Mutating a nanobody against a glutaredoxin domain-containing protein

The target is a glutaredoxin domain-containing protein from Armatimonadota, possibly just one domain of it.

Target sequence: MKILVYSTDWCSDCVRSKRLLKREGLVFQEIDIEEVPHSEDEMKVLNGGSRKIPTILIESESGRDILIEPSDPDLKSALNRHRTNG

Starting nanobody, numbered sequentially along the chain: QVQLVESGGGSVQAGGSLRLSCAASGKSFKIGAAGWFRQAPGKEREGVAALLTWPGSTYYADSVKGRFTVSLDNAKNTVYLQMNSLKPEDTALYYCAAEVDGETLTLSRKGFDYWGQGTQVTVSA

Backbone model:
């Protein structure tokens, strides 16, 4: 399972989602959209054109999910879908 | 433990090309993210190019986009920066930086946990 989080340092929703990922013992990659050139544009292609953070990409053998400002329950549900069948 | 060694720097006339290499060594070190940074005399270090091995994304500073290409050779654990159409303004000390695959990492201009010593690029008019 590969996880990418588009975020910023000041985003409280981003901090909450990253905290859930850490509590689940998961490794993830993070892109700071204010510091990495054109990464906000990349995020907007994934999430339908809005500046909504966190945007979270999850990929596994089960496929690919893109979560836009997910609640903790929705994030956990998506993680469980990618964790099973192993 | 992890060592990054840049090579390929040198002097070239404007319009010329150079290819920088950054070899990563260490028995358990695979590159998960890499970046190239540069610092000209009297200026702050700036990000030039970056790469995530998954999902395979690349990022470039506007000043080099279309002229520079970052790439990775997984078998050699080596990151490259191909620099074309070089300008005198590209003159700087170039550093590679990297993060380990399989660990949590943040891609930002503030950087990476592992850095090379730098290789000089000089572009004359």
């Amino acid at each position: 399972m590969k996880i990418l989080v588009y975020s910023t340092d000041w985003c409280s929703d981003c901090v909450r989602s990253k905290r859930l990922l850490k509590r689940e013992g998961l490794v993830f990659q993070e892109i700071d959209i204010e510091e990495v050139p054109h990464s906000e544009d990349e995020m907007k292609v994934l999430n339908g054109g809005s500046r909504k953070i966190p945007t979270i990409l999850i990929e596994s053998e089960s496929g690919r999910d893109i979560l836009i400002e997910p609640s903790d329950p929705d994030l956990k549900s998506a993680l469980n879908r990618h964790r099973t069948n192993g | 433990q992890v060592q990054l060694v840049e090579s390929g720097g040198g002097s070239v006339q404007a319009g010329g090309s150079l290819r920088l290499s950054c070899a990563a060594s260490g028995k358990s070190f695979k590159i998960g993210a890499a970046g190239w940074f540069r610092q000209a005399p009297g200026k702050e270090r700036e990000g030039v190019a970056a790469l995530l091995t998954w999902p395979g994304s690349t990022y470039y500073a506007d000043s080099v986009k279309g002229r520079f290409t970052v790439s990775l050779d997984n078998a050699k654990n080596t990151v490259y920066l191909q620099m074309n159409s070089l300008k005198p303004e590209d003159t700087a000390l170039y550093y590679c930086a990297a993060e380990v695959d399989g660990e949590t990492l943040t891609l930002s201009r503030k950087g990476f946990d592992y850095w090379g010593q730098g290789t000089q690029v000089t572009v004359s008019a």

Every structure and outcome here is computed, with the predicted interface as the basis for judgment, and none is measured.

Trial 1 gives the binder phenylalanine in place of Leu52 and alanine in place of Asp101. Predicted binding is sharply reduced, and no reliable complex emerges. Leu52 in CDR2 rests against the target's Ile31, while Asp101 in CDR3 only grazes the target's Lys2. A ring may be too bulky at 52, though either mutation could be responsible.

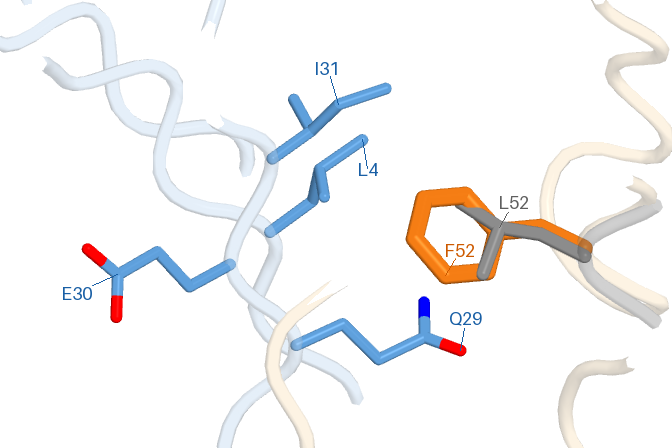
Phenylalanine in place of Leu52 near the target's Leu4, Gln29 and Ile31, with the old side chain gray, the new one orange and target residues blue. Only one of the repeated predictions is pictured each time, with dashes for its possible hydrogen bonds; only those that persist from model to model count as bonds in the text.

Trial 2 puts methionine in place of Thr104 and tyrosine in place of Leu107, both in CDR3. The predicted effect is strongly negative, leaving the binding mode uncertain. Thr104 hydrogen-bonds to the backbone of the target's Phe28, which methionine's side chain cannot do. Leu107 lies against the target's Ile31 and Val36, where tyrosine may fit poorly.

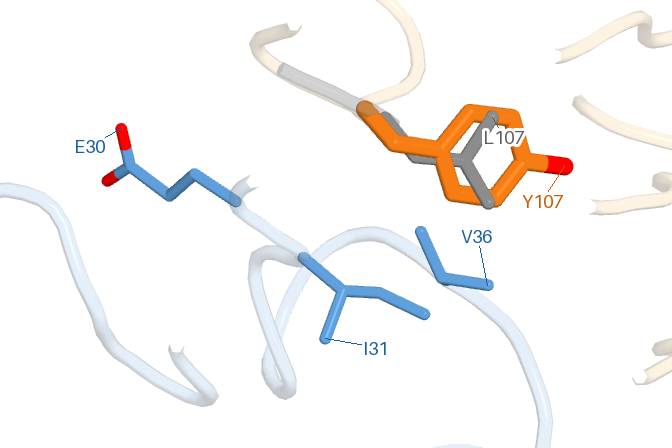
Tyrosine in place of Leu107, with the target's Glu30, Ile31 and Val36.

Trial 3, with glutamate in place of Tyr59 and histidine in place of Thr106, is expected to hurt badly. Tyr59 in CDR2 covers the target's Val36 and Ser39 and hydrogen-bonds to its Glu42, while Thr106 hydrogen-bonds to its Glu30. The variant cannot be placed with confidence, but a new carboxylate could well repel Glu42.

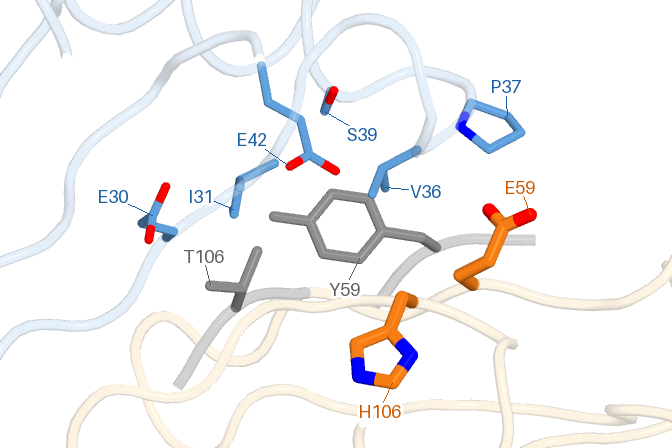
Glutamate in place of Tyr59 and histidine in place of Thr106, with the target's Glu30, Val36 and Glu42.

With arginine in place of Tyr59 and phenylalanine in place of Ser108 in trial 4, predicted affinity decreases steeply. Again there is no dependable pose. Arginine complements the target's Glu42 in charge but may pack less well than the ring, and phenylalanine adds bulk where Ser108 meets the target's Glu35.

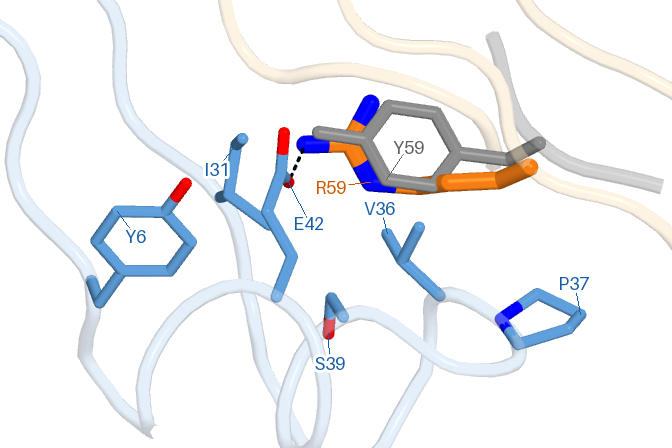
Arginine in place of Tyr59, with the target's Ile31, Val36, Ser39 and Glu42.

Trial 5 uses tryptophan in place of Thr106 and arginine in place of Leu107. The pair is predicted to be highly deleterious, and its docking is unresolved. It removes the hydroxyl that bonds to the target's Glu30 and would bring a charge to the nonpolar patch at its Ile31 and Val36.

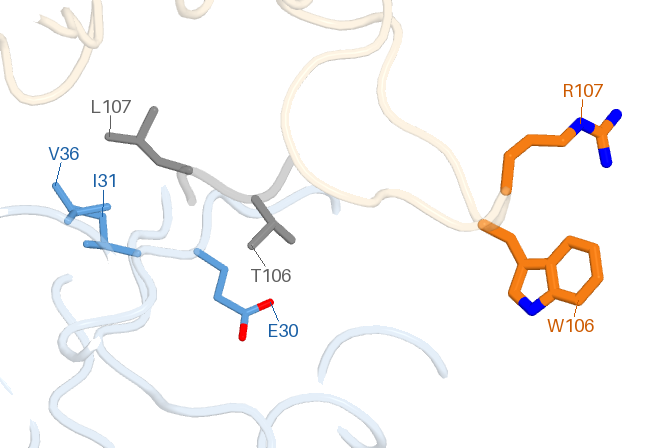
Tryptophan in place of Thr106 and arginine in place of Leu107, overlaid on the earlier pose beside the target's Glu30, Ile31 and Val36.

Trial 6 has aspartate in place of both Pro55 and Ser57 in CDR2. Predicted binding is greatly reduced, without a trustworthy pose. Pro55 leans on the target's Leu4, and Ser57 hydrogen-bonds to its Glu42. Negative charges plausibly suit neither a hydrocarbon neighbor nor an acidic one.

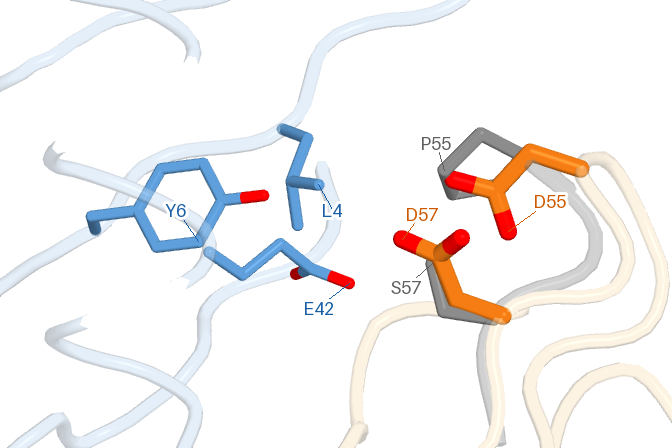
Aspartate in place of Pro55 and Ser57, overlaid on the earlier pose beside the target's Leu4, Tyr6 and Glu42.

In trial 7, tyrosine in place of Leu52 and isoleucine in place of Thr104 have a large negative predicted effect. No convincing complex forms. Isoleucine keeps threonine's branching but lacks a hydroxyl for the target's Phe28 backbone, and an aromatic ring may again be too large beside the target's Ile31.

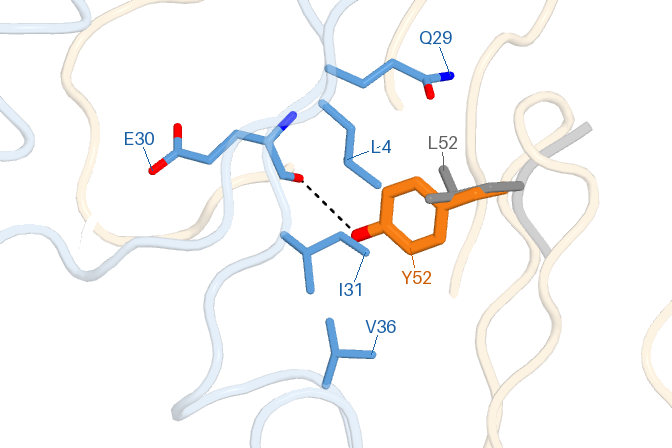
Tyrosine in place of Leu52, with the target's Leu4, Gln29 and Ile31.

Trial 8 puts leucine in place of Asp101 and serine in place of Gly102. This is expected to hurt considerably, and the pose becomes unreliable. The original residues only brush the target's Lys2 and Val27, so contacts do not explain the result. The shape of CDR3 may depend on them.

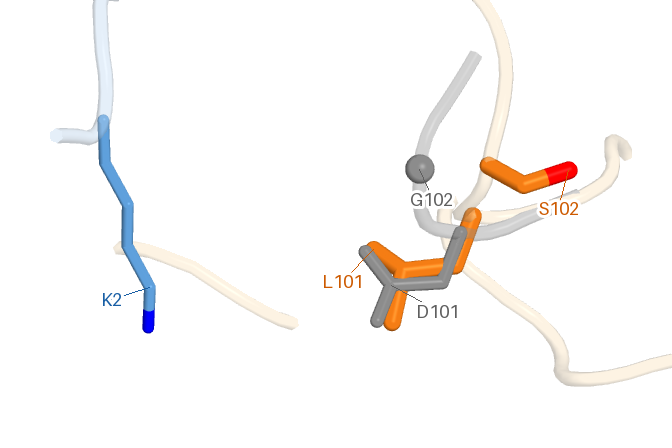
Leucine in place of Asp101 and serine in place of Gly102, with the target's Lys2.

Trial 9 puts tyrosine in place of Leu105 and glycine in place of Ser108. Predicted binding is improved, and both mutations enter the running best. Tyr105 keeps the backbone hydrogen bonds to the target's Phe28 and Glu30, still lies against its Gln29, and adds a hydrogen bond to that residue. Gly108 hardly reaches the target.

Nearby, the binder's Arg109 gives up a backbone hydrogen bond to the target's Glu35, gaining contact with Asp9 and a salt bridge to Asp32. The binder's Leu52 shifts from the target's Ile31 to its Leu4. The ring may cover more surface and glycine may let the loop settle, but their contributions cannot be separated.

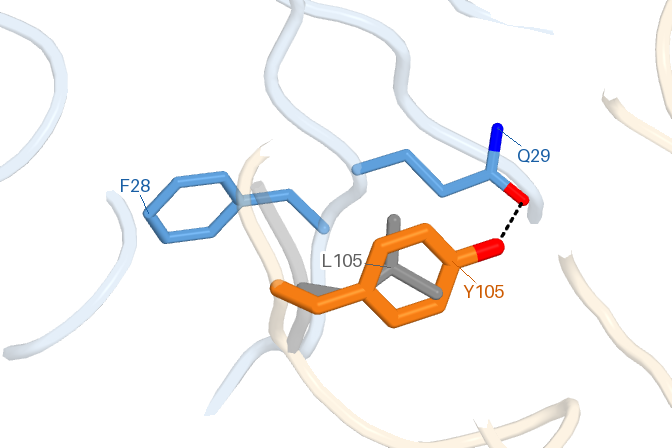
Tyrosine in place of Leu105, with the target's Phe28 and Gln29.

Trial 10 brings isoleucine in place of Tyr59 and lysine in place of Thr106. Against the new running best, predicted affinity decreases markedly. Ile59 touches the target's Val36 and Pro37 but loses its Ile31, Ser39 and Glu42. Lys106 trades the hydrogen bond to the target's Glu30 for a salt bridge to Asp9, which apparently cannot offset the losses.

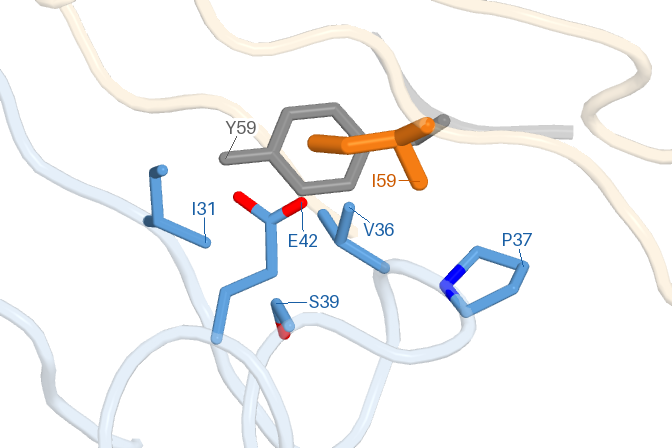
Isoleucine in place of Tyr59, with the target's Val36, Pro37, Ser39 and Glu42.

Trial 11, with glutamate in place of Gly32 and phenylalanine in place of Tyr105, is predicted to be beneficial. Both mutations join the running best. In CDR1, Gly32 skims the target's Gln29, whereas the glutamate makes no lasting contact. Phe105 keeps the backbone pairing and the packing on Gln29 but drops the hydrogen bond to it, so that bond seems dispensable. A salt bridge from the binder's Asp101 to the target's Lys2 also disappears. These contacts leave the gain unexplained.

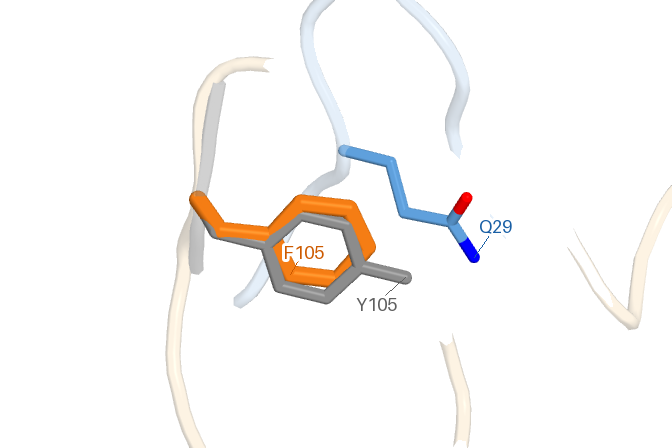
Phenylalanine in place of Tyr105, with the target's Gln29.

Trial 12 has tyrosine in place of Gly102 and tryptophan in place of Leu107. The predicted effect is heavily negative. Tyr102 gains contact with the target's Lys2, Val27 and Gln29 and bonds to its Ile3 backbone. However, Trp107 loses the target's Val36, and Phe105 comes off its Gln29. The added bulk may be disturbing the existing fit.

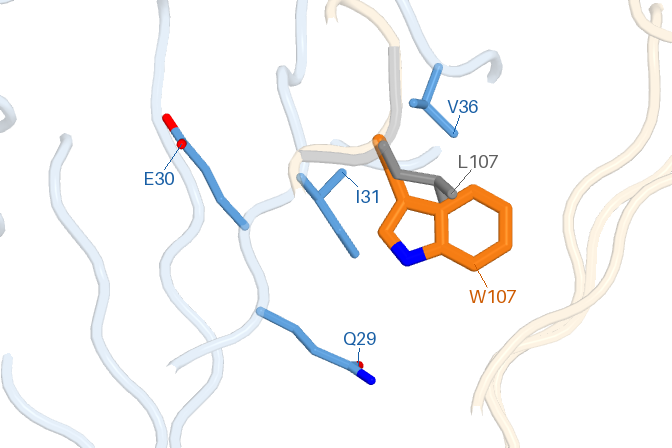
Tryptophan in place of Leu107, with the target's Glu30, Ile31 and Val36.

In trial 13, valine in place of Phe105 and serine in place of Arg109 reduce predicted binding substantially. Val105 keeps the same partners as phenylalanine. In the running best, Arg109 lies near the target's like-charged Lys18, but it forms salt bridges with Glu30 and Asp32, touches Asp9 and hydrogen-bonds to Ser7. Serine bonds only to the target's Glu35, making that lost network the likelier cause.

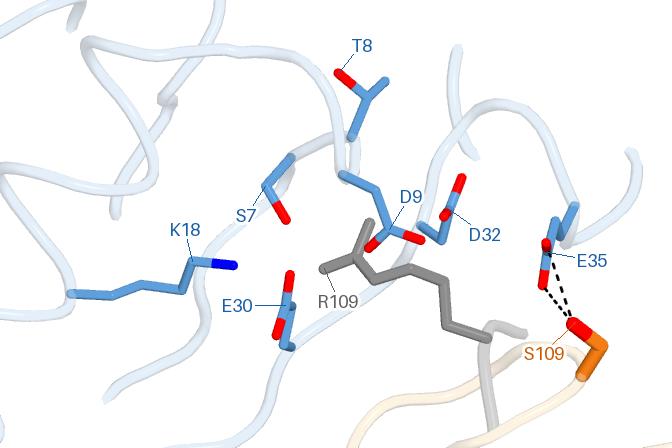
Serine in place of Arg109, with the target's Ser7, Asp9, Glu30, Asp32 and Glu35.

Trial 14 uses isoleucine in place of Trp54 and aspartate in place of Thr106. It is expected to hurt a great deal and yields no credible pose. Trp54 in CDR2 spreads across the target's Lys2, Ile3, Leu4, Gln29 and Leu57 and hydrogen-bonds to its Glu59. Isoleucine has neither that breadth nor a side-chain donor, and Asp106 would face the target's acidic Glu30.

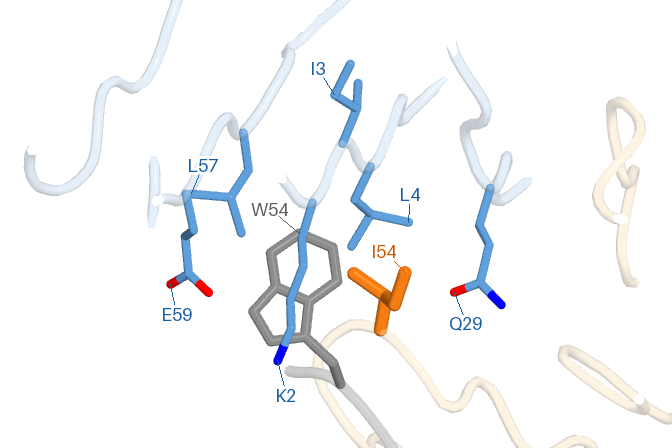
Isoleucine in place of Trp54, with the target's Lys2, Leu4, Leu57 and Glu59.

With tyrosine in place of both Thr104 and Leu107 in trial 15, predicted affinity decreases sharply. Tyr104 bonds to the target's Glu30 instead of its Phe28 backbone. Tyr107 keeps the backbone pairing but loses the target's Ile31. The binder's Lys30 also ends up near the target's Lys2, a possible repulsion.

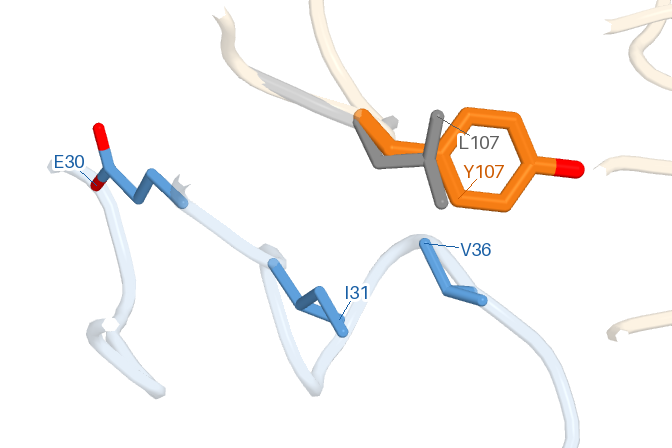
Tyrosine in place of Leu107, with the target's Glu30, Ile31 and Val36.

Trial 16, valine in place of Phe105 and glycine in place of Arg109, is predicted to be very deleterious. Val105 keeps its backbone bonds but this time loses the target's Gln29. Gly109 has no steady partner, so the salt bridges are gone, and Leu107 slips off the target's Val36, as it also does in trial 13.

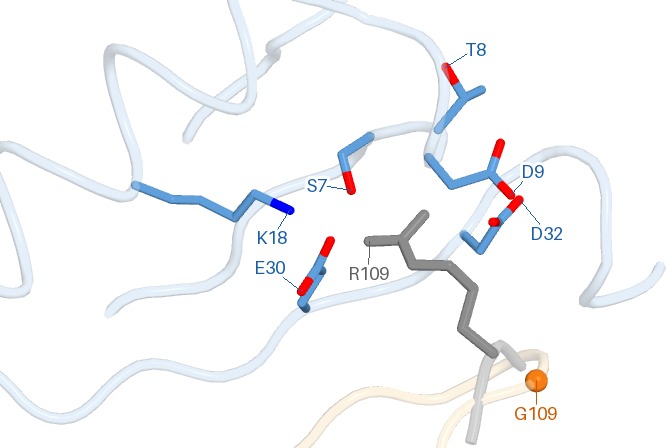
Glycine in place of Arg109, with the target's Ser7, Asp9, Glu30 and Asp32.

Trial 17 puts lysine in place of Trp54 and leucine in place of Tyr59. Predicted binding is much reduced, with no settled binding mode. Lysine could in principle pair with the target's Glu59, but leucine cannot bond to its Glu42, and neither offers a ring's broad packing surface.

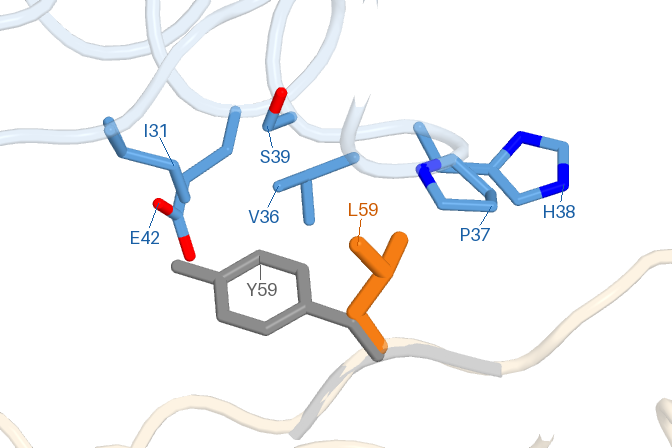
Leucine in place of Tyr59, overlaid on the earlier pose beside the target's Ile31, Val36, Ser39 and Glu42.

For trial 18, tyrosine in place of Leu107 and isoleucine in place of Arg109, the predicted effect is severely negative. Tyr107 loses the target's Ile31 and the backbone bond to its Asp32, while Ile109 holds no stable contact. This end of CDR3 appears to loosen.

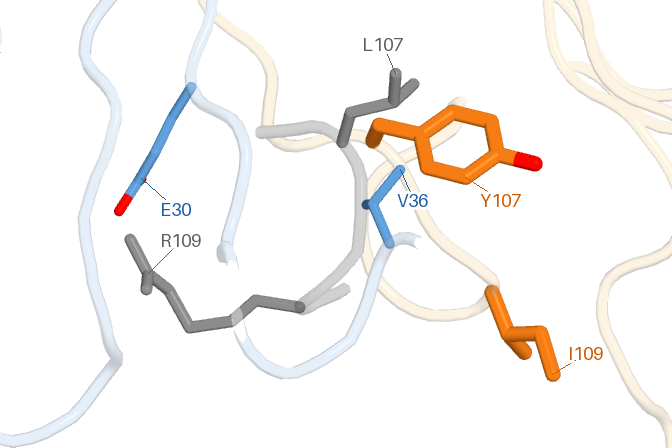
Isoleucine in place of Arg109 and tyrosine in place of Leu107 near the target's Glu30 and Val36, with the old binder overlaid on the new pose.

Trial 19 has methionine in place of Thr104 and tyrosine in place of Arg109, and is expected to hurt greatly. Met104 touches the target's Val27 and Phe28 but loses the hydrogen bond, and Phe105 loses its own backbone bond to Phe28. Tyr109 merely brushes the target's Glu35. Both ends of this stretch of CDR3 seem weakened.

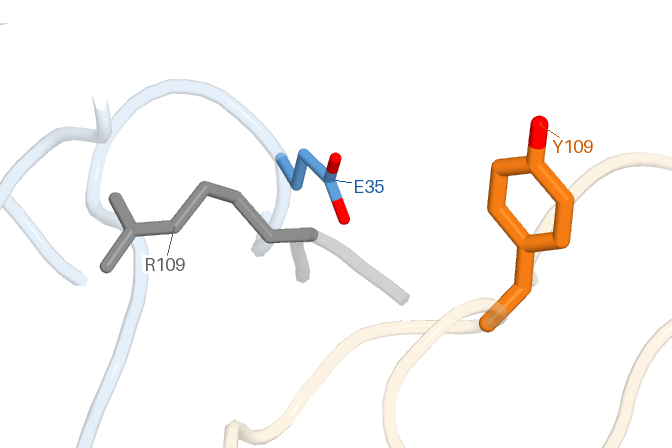
Tyrosine in place of Arg109 near the target's Glu35, with the old binder overlaid on the new pose.

The overall best is the design from trial 11, with glutamate in place of Gly32, phenylalanine in place of Leu105 and glycine in place of Ser108. Its predicted binding is greatly improved over the start, though the modelled interface is only moderately confident.

Final sequence: QVQLVESGGGSVQAGGSLRLSCAASGKSFKIEAAGWFRQAPGKEREGVAALLTWPGSTYYADSVKGRFTVSLDNAKNTVYLQMNSLKPEDTALYYCAAEVDGETFTLGRKGFDYWGQGTQVTVSA

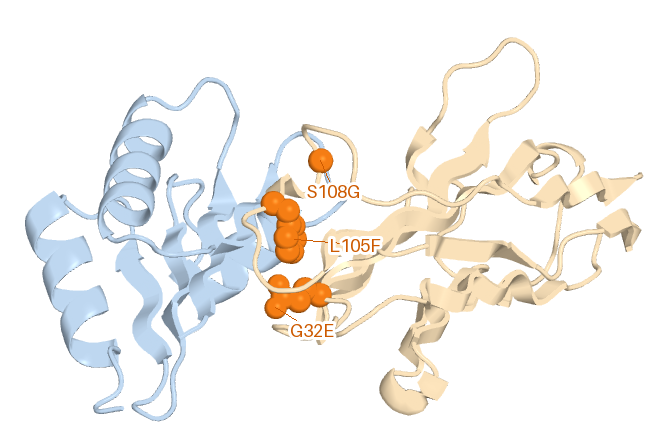
The final complex, with the target pale blue, the binder pale orange and side chains that differ from the start as orange spheres.

The predictions favor a CDR3 whose backbone, at 105 and 107, pairs with the target's Phe28, Glu30 and Asp32. Along it, they favor threonines at 104 and 106 to hydrogen-bond with the target's Phe28 backbone and Glu30, an aromatic at 105 over its Gln29, leucine at 107 against its Ile31 and Val36, glycine at 108, and arginine at 109 for its Glu30 and Asp32. In CDR2, they favor Trp54 over the target's Leu4 and Leu57, bonded to its Glu59, and Tyr59 over the target's Ile31 and Val36, bonded along with Ser57 to its Glu42.

They disfavor rings at binder positions 52 and 107, acidic side chains facing the target's Glu30 or Glu42, and replacing Trp54, Tyr59 or Arg109, even when new contacts appear. Since every trial changes a pair of residues, each single-position preference remains an inference.